# Fitting a minibinder to dihydrofolate reductase

How do you grip a surface that mixes oily side chains, exposed backbone and flexible lysines? That is the problem at this site on dihydrofolate reductase from Succinivibrionaceae. A binder has to cover the nonpolar patches while giving any polar group it buries a new partner.

Our target: MAQLELIVCMDRNRVIGFKGHMPWYFKTDLQRFKAVTYCHPILMGRRTFESVGKALPGRRNIVVSSKKIDAPDIEVVHSLDEAVALVDDRETLIVIGGQRLYESVLPRAVELNLKKLHVTRILNQAFEGDTYFPHFSALPFKRVACEQHHDLENDFDYTFETWALI

Our starting binder, 68 residues long: DWAVRLYGLIFRAAVLISQADLDELIRIHNRVVKGEPMTEEDKAAFERNQEQAEYNDENPESIPEDAR

The predicted pose of the binder on its target:
């Protein structure tokens, strides 16, 4: 079975998006996203793919959708289980969002071998949002790394965290 | 919606264009999500970087060293 990992950036209230986009970007988070995902298969929901617009370069793009998507360079699956079955046992599949996909994956973390959560938290900002990362404190994850940073341009206090499946 | 268009381009272009150009797109995006309008200069930067990203995707040898 392939290993799963998940990456997310959220504010202090777990906001991850607003009207098809994030209410922020900062360069170090984008660099972390690239470092975690590049050269790995990535898994996203249909709405996340629609917001991104095209396949992300340098990565095998797998999209969960009940509907057909007429777009180049993606593979469409109809369920999380289909996505996992599509990926070689030696690969790591990175879940990149959105809210519905996170909600589907996280409760099944042990079953699906979801080994790591790569979490960016913006500590000192609260944004208007319509999508959220689910609460995961009751799930069997332990924070194994936490790096504190400050972004001068945006005045963000933020952390890069790694949570490991217990 | 320009916020959505900038969001998508930034994610796609992160591995295709220079860090300076990516920084410019990020700054534009962050102003637009705060309610500022796209200026004509912003629109020109978007179009130029979209074209450059598409070219570099088809011509990997043209990808700037700092895009990796």
């Amino acid at each position: 079975m392939a290993q799963l990992e998940l990456i997310v950036c959220m504010d202090r209230n777990r906001v991850i998006g607003f009207k098809g986009h994030m209410p922020w970007y900062f360069k170090t988070d984008l660099q972390r996203f690239k470092a975690v995902t590049y050269c790995h298969p990535i898994l996203m929901g249909r709405r996340t793919f629609e917001s991104v617009g095209k396949a992300l370069p340098g990565r095998r793009n797998i999209v969960v959708s009940s509907k057909k998507i007429d777009a180049p360079d993606i593979e469409v699956v109809h369920s999380l289980d289909e996505a996992v079955a599509l990926v070689d046992d030696r690969e790591t599949l990175i879940v990149i969002g959105g809210q519905r996909l996170y909600e589907s994956v996280l409760p099944r973390a042990v079953e699906l071998n979801l080994k790591k959560l790569h979490v960016t938290r913006i500590l000192n900002q609260a944004f208007e949002g319509d999508t959220y990362f689910p609460h995961f404190s009751a799930l069997p994850f332990k924070r194994v790394a936490c790096e504190q940073h400050h972004d001068l341009e945006n005045d963000f206090d933020y952390t890069f965290e790694t949570w490991a499946l217990i | 919606d320009w916020a959505v268009r900038l969001y998508g381009l930034i994610f796609r272009a992160a591995v295709l264009i220079s860090q300076a150009d990516l920084d410019e797109l990020i700054r534009i995006h962050n102003r637009v999500v705060k309610g500022e309008p796209m200026t004509e200069e912003d629109k020109a930067a978007f179009e130029r970087n979209q074209e450059q990203a598409e070219y570099n995707d088809e011509n990997p040898e043209s990808i700037p060293e700092d895009a990796r």

Every structure and binding effect here is inferred by computation, not observed. The binder's first two helices face the target from Gly20 to Lys34, with further contacts from Ser51 to Pro57. Each round mutates the best binder so far, which we call the template.

## 1. L22M + H29N

L22M + H29N comes out far behind in the prediction. In the template, binder Leu22 rests on target Leu30, and binder His29 on target Tyr25. The variant cannot be placed reliably, so although losing the histidine ring may matter, we have no new contacts to test that idea.

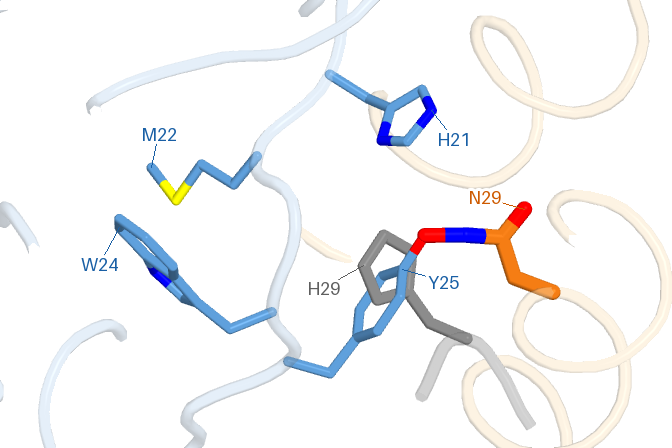
H29N beside target His21, Met22, Trp24 and Tyr25, with the old side chain gray, the new one orange and target residues blue. Dashes in these pictures mark polar contacts in a single prediction; some don't hold up in repeat predictions, and the text doesn't count them.

## 2. V4L + A14F

V4L + A14F is predicted to diminish binding. Binder Phe14 adds target Gln31 to alanine's contact with Leu30, but Leu4 keeps only target Gly20, losing His21. Binder Ala3 also leaves target His21, and Tyr7 leaves target Tyr25. Perhaps the added bulk shifts the first helix.

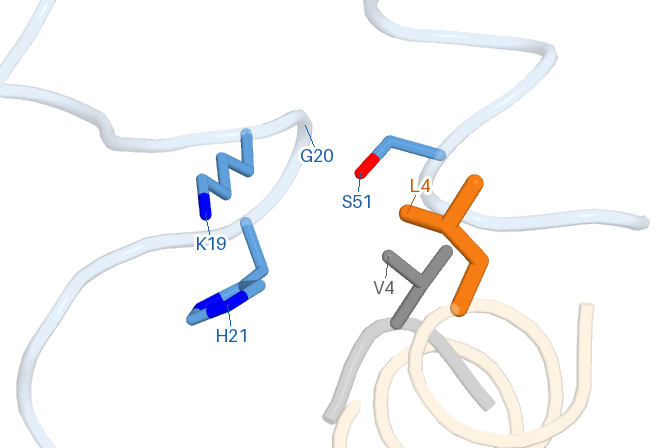
V4L near target Lys19, Gly20, His21 and Ser51.

## 3. F11M + I26L

F11M + I26L gives a better predicted binder and becomes the template. Binder Phe11 touched target Met22, Tyr25, Leu30 and Phe33; methionine keeps only Phe33. Binder Leu26 lies against target Tyr25 and Lys27 as isoleucine did, and Gln19 gains a hydrogen bond to target Gln31. Contacts thin out overall, so they hardly explain the gain, though leucine generally suits a helix better than isoleucine.

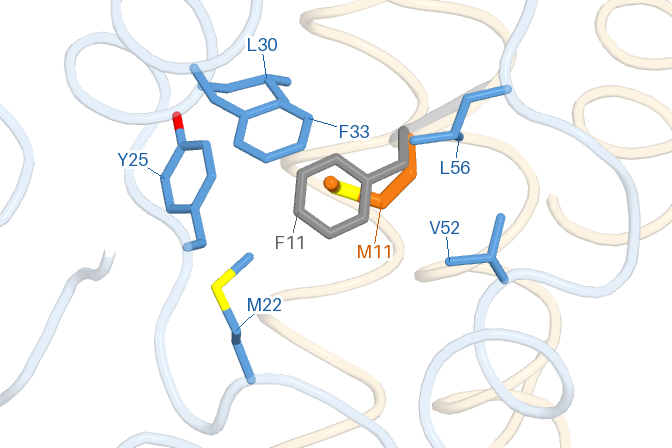
F11M among target Met22, Tyr25, Leu30 and Phe33.

## 4. Y7F + H29Y

Y7F + H29Y is predicted to be beneficial, and we carry both mutations forward. Without its hydroxyl, the binder's ring at 7 still meets target His21, Met22 and Ser51. Binder His29 had come to make only glancing contact, whereas Tyr29 hydrogen-bonds to target His21 and the Met22 backbone and leans on Tyr25. The longer side chain plausibly reaches polar partners that histidine misses, but the two mutations share the credit.

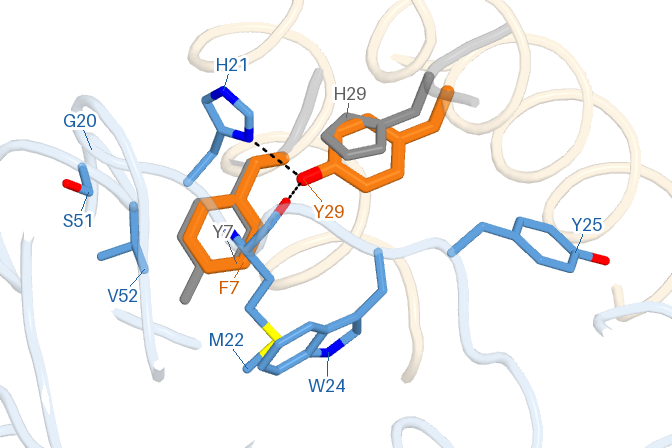
Y7F + H29Y with target His21, Met22, Tyr25 and Ser51.

## 5. V4Y + R12T

With V4Y + R12T, we get a much poorer predicted binder. Binder Tyr4 gains contact with target Ser51 and a hydrogen bond to the Glu50 backbone. Binder Thr12 still touches target Lys54 but loses arginine's hydrogen bond to the Val52 backbone, probably for lack of reach. One backbone bond need not substitute for another.

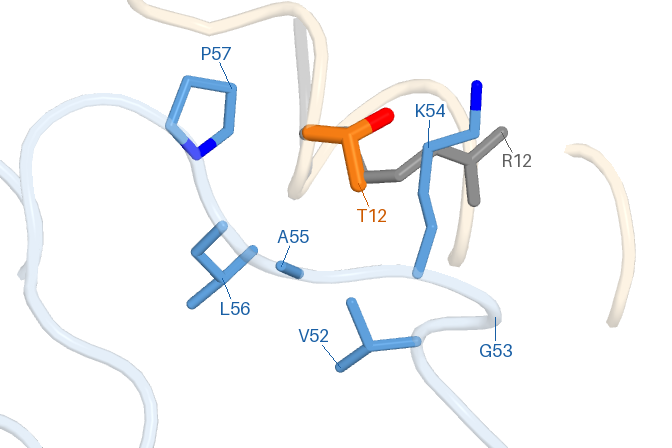
R12T beside target Val52, Gly53 and Lys54.

## 6. V15G + D57T

The prediction puts V15G + D57T behind the template. Binder Val15 sits against target Lys34, Tyr38 and Pro57, while glycine merely brushes Lys34. Binder Thr57 also gives up aspartate's contact with target Pro57. Removing valine likely leaves a gap and loosens the binder's loop.

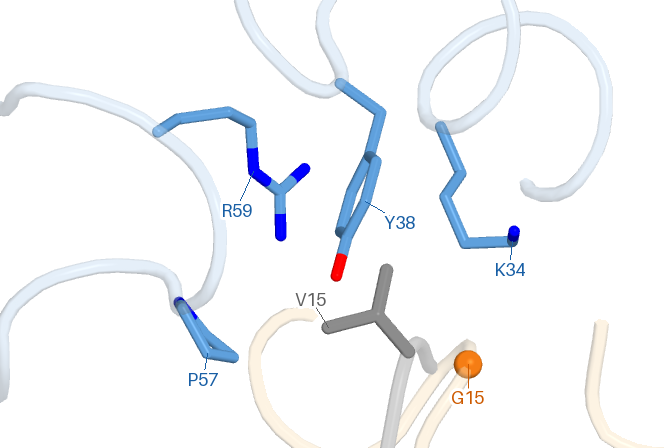
V15G near target Lys34, Tyr38 and Pro57.

## 7. L26I + A67L

L26I + A67L is predicted to be strongly deleterious. Binder Leu26 now spans target Tyr25, Lys27 and Leu30, but isoleucine holds only Tyr25, suggesting that where the side chain branches matters. Binder Leu67 loses the backbone hydrogen bond that alanine makes with target Lys34. Either loss could be responsible.

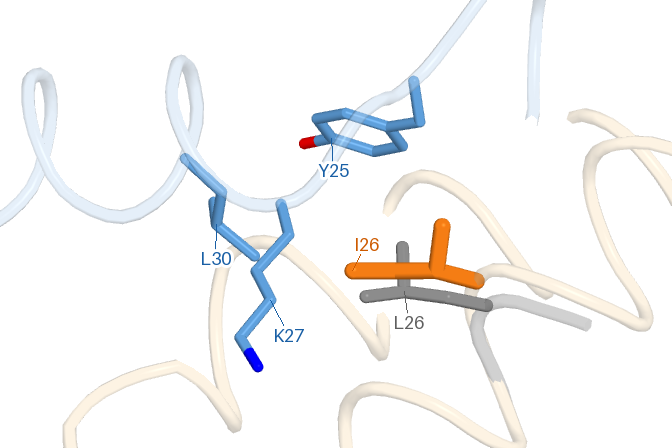
L26I against target Tyr25, Lys27 and Leu30.

## 8. R12Y + N30I

R12Y + N30I makes a poorer predicted binder. Binder Ile30 keeps asparagine's contact with target Tyr25 and adds Glu153. Binder Tyr12 lies on target Lys54 and Pro57 but, like threonine, lacks the bond to the Val52 backbone. Extra packing apparently cannot replace arginine's long, flexible hydrogen-bond donor, though Ile30 may carry its own cost.

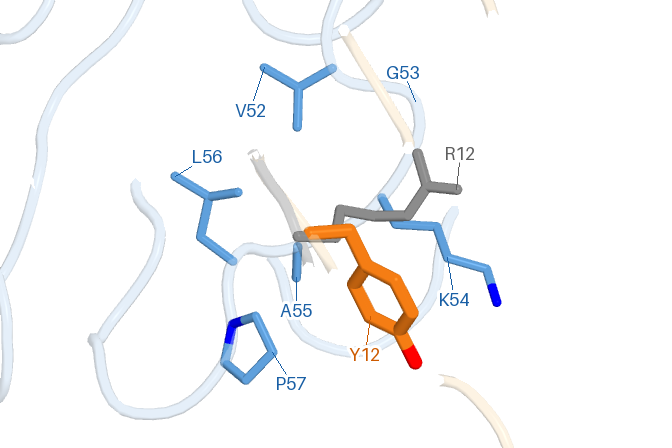
R12Y beside target Val52, Lys54 and Pro57.

## 9. D1T + F7L

D1T + F7L is predicted to diminish binding sharply. Binder Asp1 only grazes target Lys19, and threonine makes no lasting contact. Binder Leu7 keeps target His21 and Met22 but loses Ser51. A ring probably spans this space better, although losing aspartate could also unsettle the start of the helix.

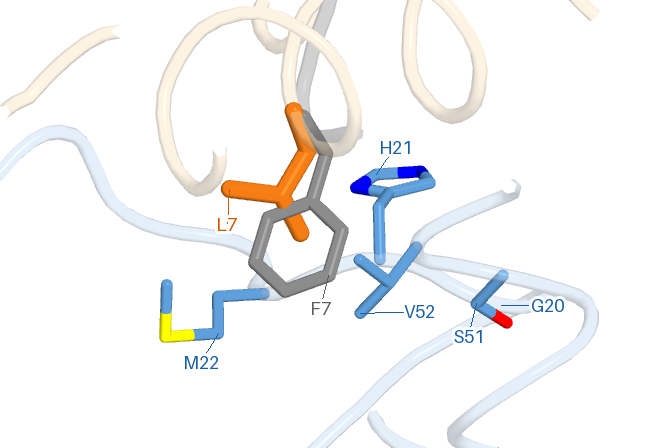
F7L among target His21, Met22 and Ser51.

## 10. G8T + L26Y

For G8T + L26Y, the predicted effect is severely deleterious. Binder Gly8 sits just off target Ser51 and Val52, and Leu26 nestles against target Tyr25, Lys27 and Leu30. Both mutations add bulk, so crowding is a reasonable guess, but no trustworthy binding arrangement emerges to check it.

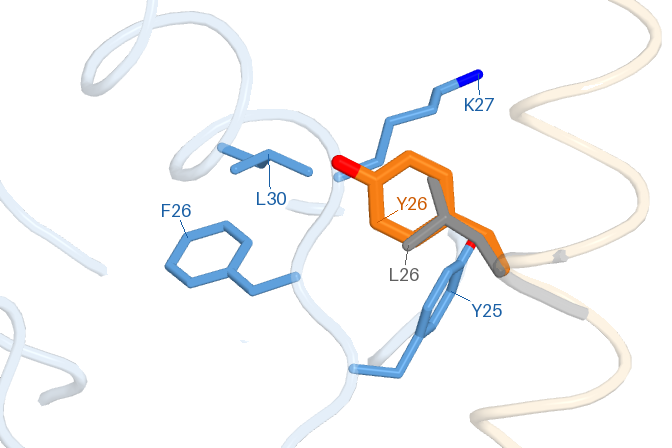
L26Y near target Tyr25, Lys27 and Leu30.

## 11. A14R + L16E

A14R + L16E leaves us with a far poorer predicted binder. Binder Ala14 touches target Leu30 and Lys34, with a backbone hydrogen bond to the latter; arginine trades all this for target Pro57. Binder Glu16 abandons that proline, which leucine had covered. Charged groups seem ill suited to these largely nonpolar contacts.

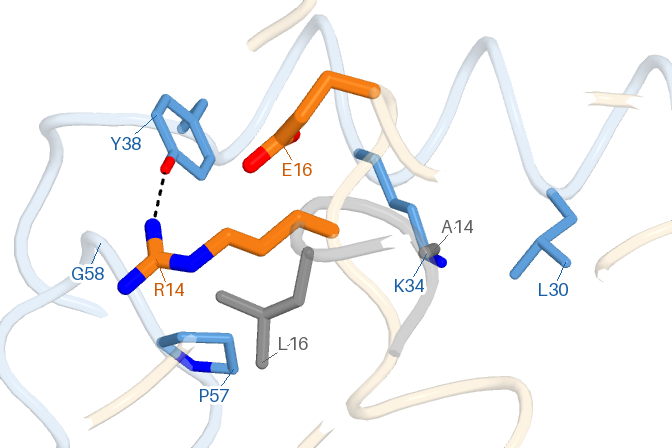
A14R + L16E with target Leu30, Lys34 and Pro57.

## 12. Q19W + V33W

Q19W + V33W comes out behind in the prediction. Binder Val33 scarcely meets the target, whereas Trp33 reaches target Pro23, Trp24 and Phe127. But binder Trp19 replaces glutamine's hydrogen bonds to target Lys27 and Gln31 with simple packing. Covering those polar groups without pairing them may outweigh the added surface.

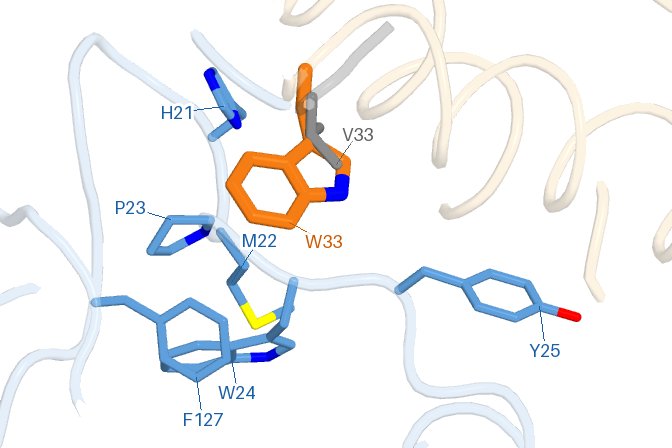
V33W near target Pro23, Trp24 and Phe127.

## 13. V4A + L22T

V4A + L22T is predicted to be highly deleterious. Both binder side chains shrink: Ala4 loses its hold on target Gly20, and Thr22 all but leaves target Leu30. Binder Gln19 also drops its bond to target Lys27. Loosening both helices together may be the cost.

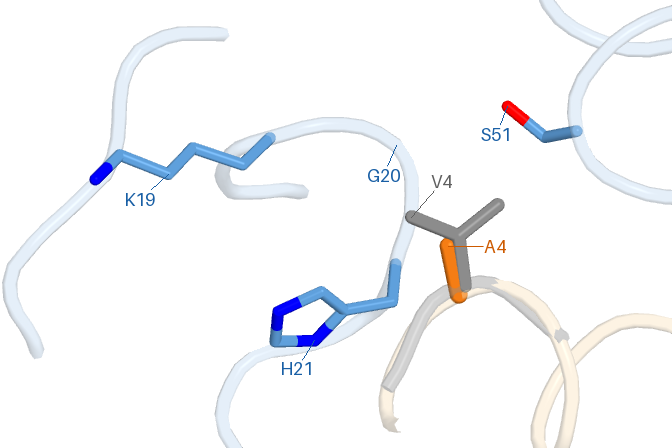
V4A beside target Lys19, Gly20, His21 and Ser51.

## 14. Y29F + N30T

Binding is predicted to diminish with Y29F + N30T. Lacking the hydroxyl, binder Phe29 rests on target His21 but loses the hydrogen bonds to His21 and the Met22 backbone, along with contact to Tyr25. Binder Thr30 also withdraws from target Tyr25. This supports a role for the hydroxyl without isolating it.

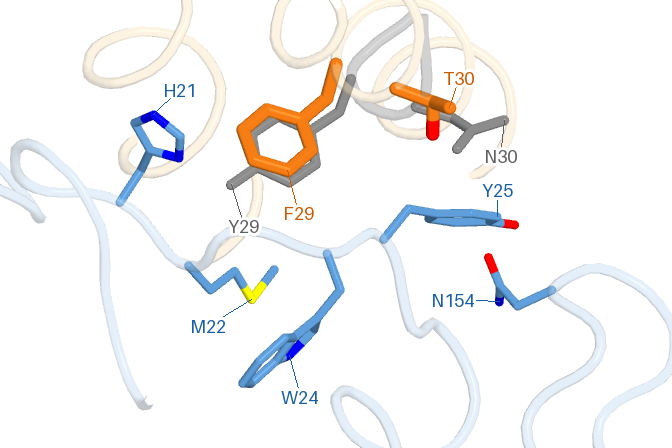
Y29F + N30T with target His21, Met22 and Tyr25.

## 15. F7Y + L26M

F7Y + L26M falls behind the template in the prediction. Binder Tyr7 keeps target His21, Met22 and Ser51, and Met26 keeps target Tyr25, Lys27 and Leu30, although binder Gln19 loses its bond to Lys27. The contacts explain little; an unpaired hydroxyl or a floppier side chain might be the penalty.

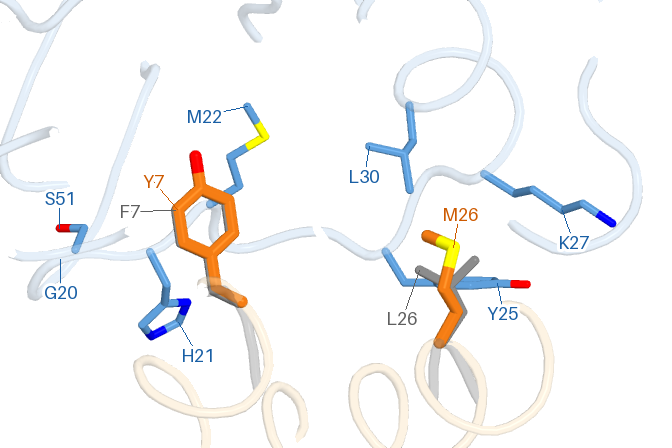
F7Y + L26M with target His21, Met22, Tyr25, Lys27 and Leu30.

## 16. L22Y + E61D

L22Y + E61D is predicted to be neutral, and the template stays. Binder Tyr22 largely loses leucine's contact with target Leu30, while neither acid at binder position 61 engages the target steadily. Binder Ala14 and Gln19 lose contacts too. So leucine at 22 seems dispensable, which cautions against blaming that position alone for rounds 1 and 13.

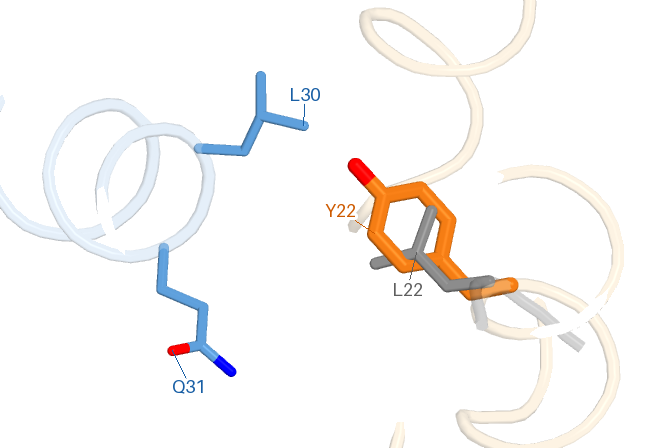
L22Y near target Leu30 and Gln31.

## 17. V33I + D57N

V33I + D57N is predicted to boost binding, giving us a new template. Where valine only skimmed the surface, binder Ile33 settles on target His21 and Trp24. Binder Asn57 keeps aspartate's contact with target Pro57 while shedding the charge. An extra carbon may fill a small gap, or a neutral amide may suit the proline better; we cannot separate the two.

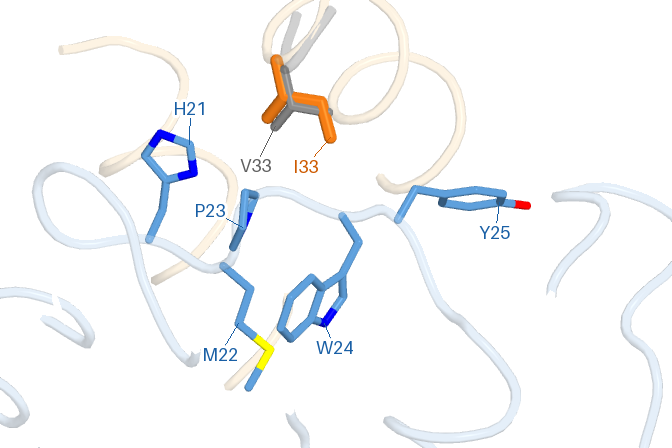
V33I beside target His21, Met22, Pro23 and Trp24.

## 18. L16K + L26K

L16K + L26K ends up far behind in the prediction. Binder Leu16 covers target Pro57, and Leu26 covers target Tyr25, Lys27 and Leu30. The variant has no dependable placement, but we can suspect the cost of putting charges on nonpolar patches, one of them beside the target's positive Lys27.

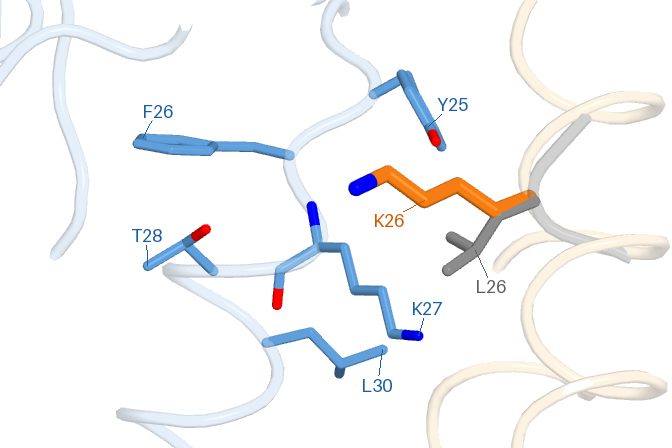
L26K, with the variant laid onto the earlier design's pose, near target Tyr25, Lys27 and Leu30.

## 19. Q19W + A67Q

Q19W + A67Q is predicted to diminish binding greatly. Binder Trp19 again lies on target Lys27 and Gln31, without glutamine's hydrogen bond to Lys27. Binder Gln67, like leucine earlier, loses the backbone bond to target Lys34, and Val15 slips off target Lys34 and Tyr38. Larger side chains may disrupt both polar attachments.

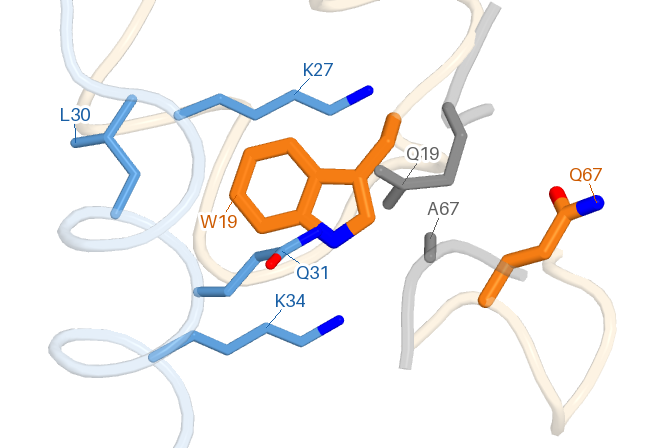
Q19W + A67Q with target Lys27, Gln31 and Lys34.

## What this target asks of a binder

The best design carries Y7F + F11M + I26L + H29Y + V33I + D57N. It is a far better predicted binder than the start, and its interface is modelled with confidence.

Its sequence: DWAVRLFGLIMRAAVLISQADLDELLRIYNRVIKGEPMTEEDKAAFERNQEQAEYNNENPESIPEDAR

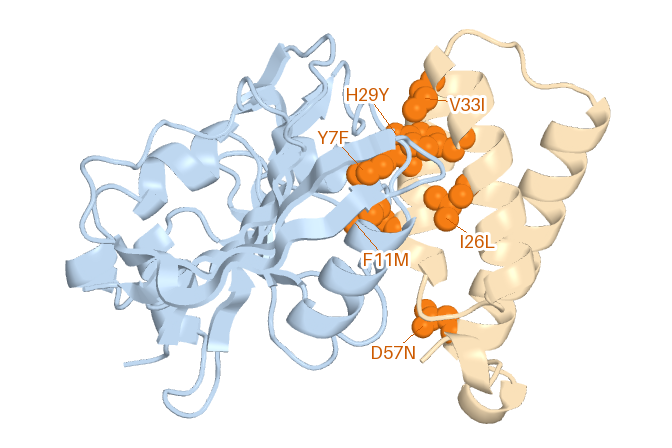
The final complex, with the target pale blue, the binder pale orange and side chains that differ from the start as orange spheres.

Because mutations came in pairs, each preference is an inference. The predictions favor closely fitted nonpolar side chains on the binder: Phe7 against target His21, Met22 and Ser51; Met11 on target Phe33; Leu26 across target Tyr25, Lys27 and Leu30; and Ile33 on target His21 and Trp24. Binder Val15, Leu16 and the neutral Asn57 gather around target Pro57, while Val4 covers target Gly20.

They also favor polar groups with definite partners. Binder Tyr29 bonds to target His21 and the Met22 backbone, Arg12 to the target's Val52 backbone, and Gln19 to target Lys27. Binder Asp23 and Glu54 form salt bridges with target Lys27 and Lys54, respectively, though neither is varied here.

What the predictions disfavor is charge at binder positions 14, 16 and 26, extra bulk at 14 and 67, a side chain larger or smaller than valine at 4, and trading hydrogen bonds at 12, 19 or 29 for packing alone.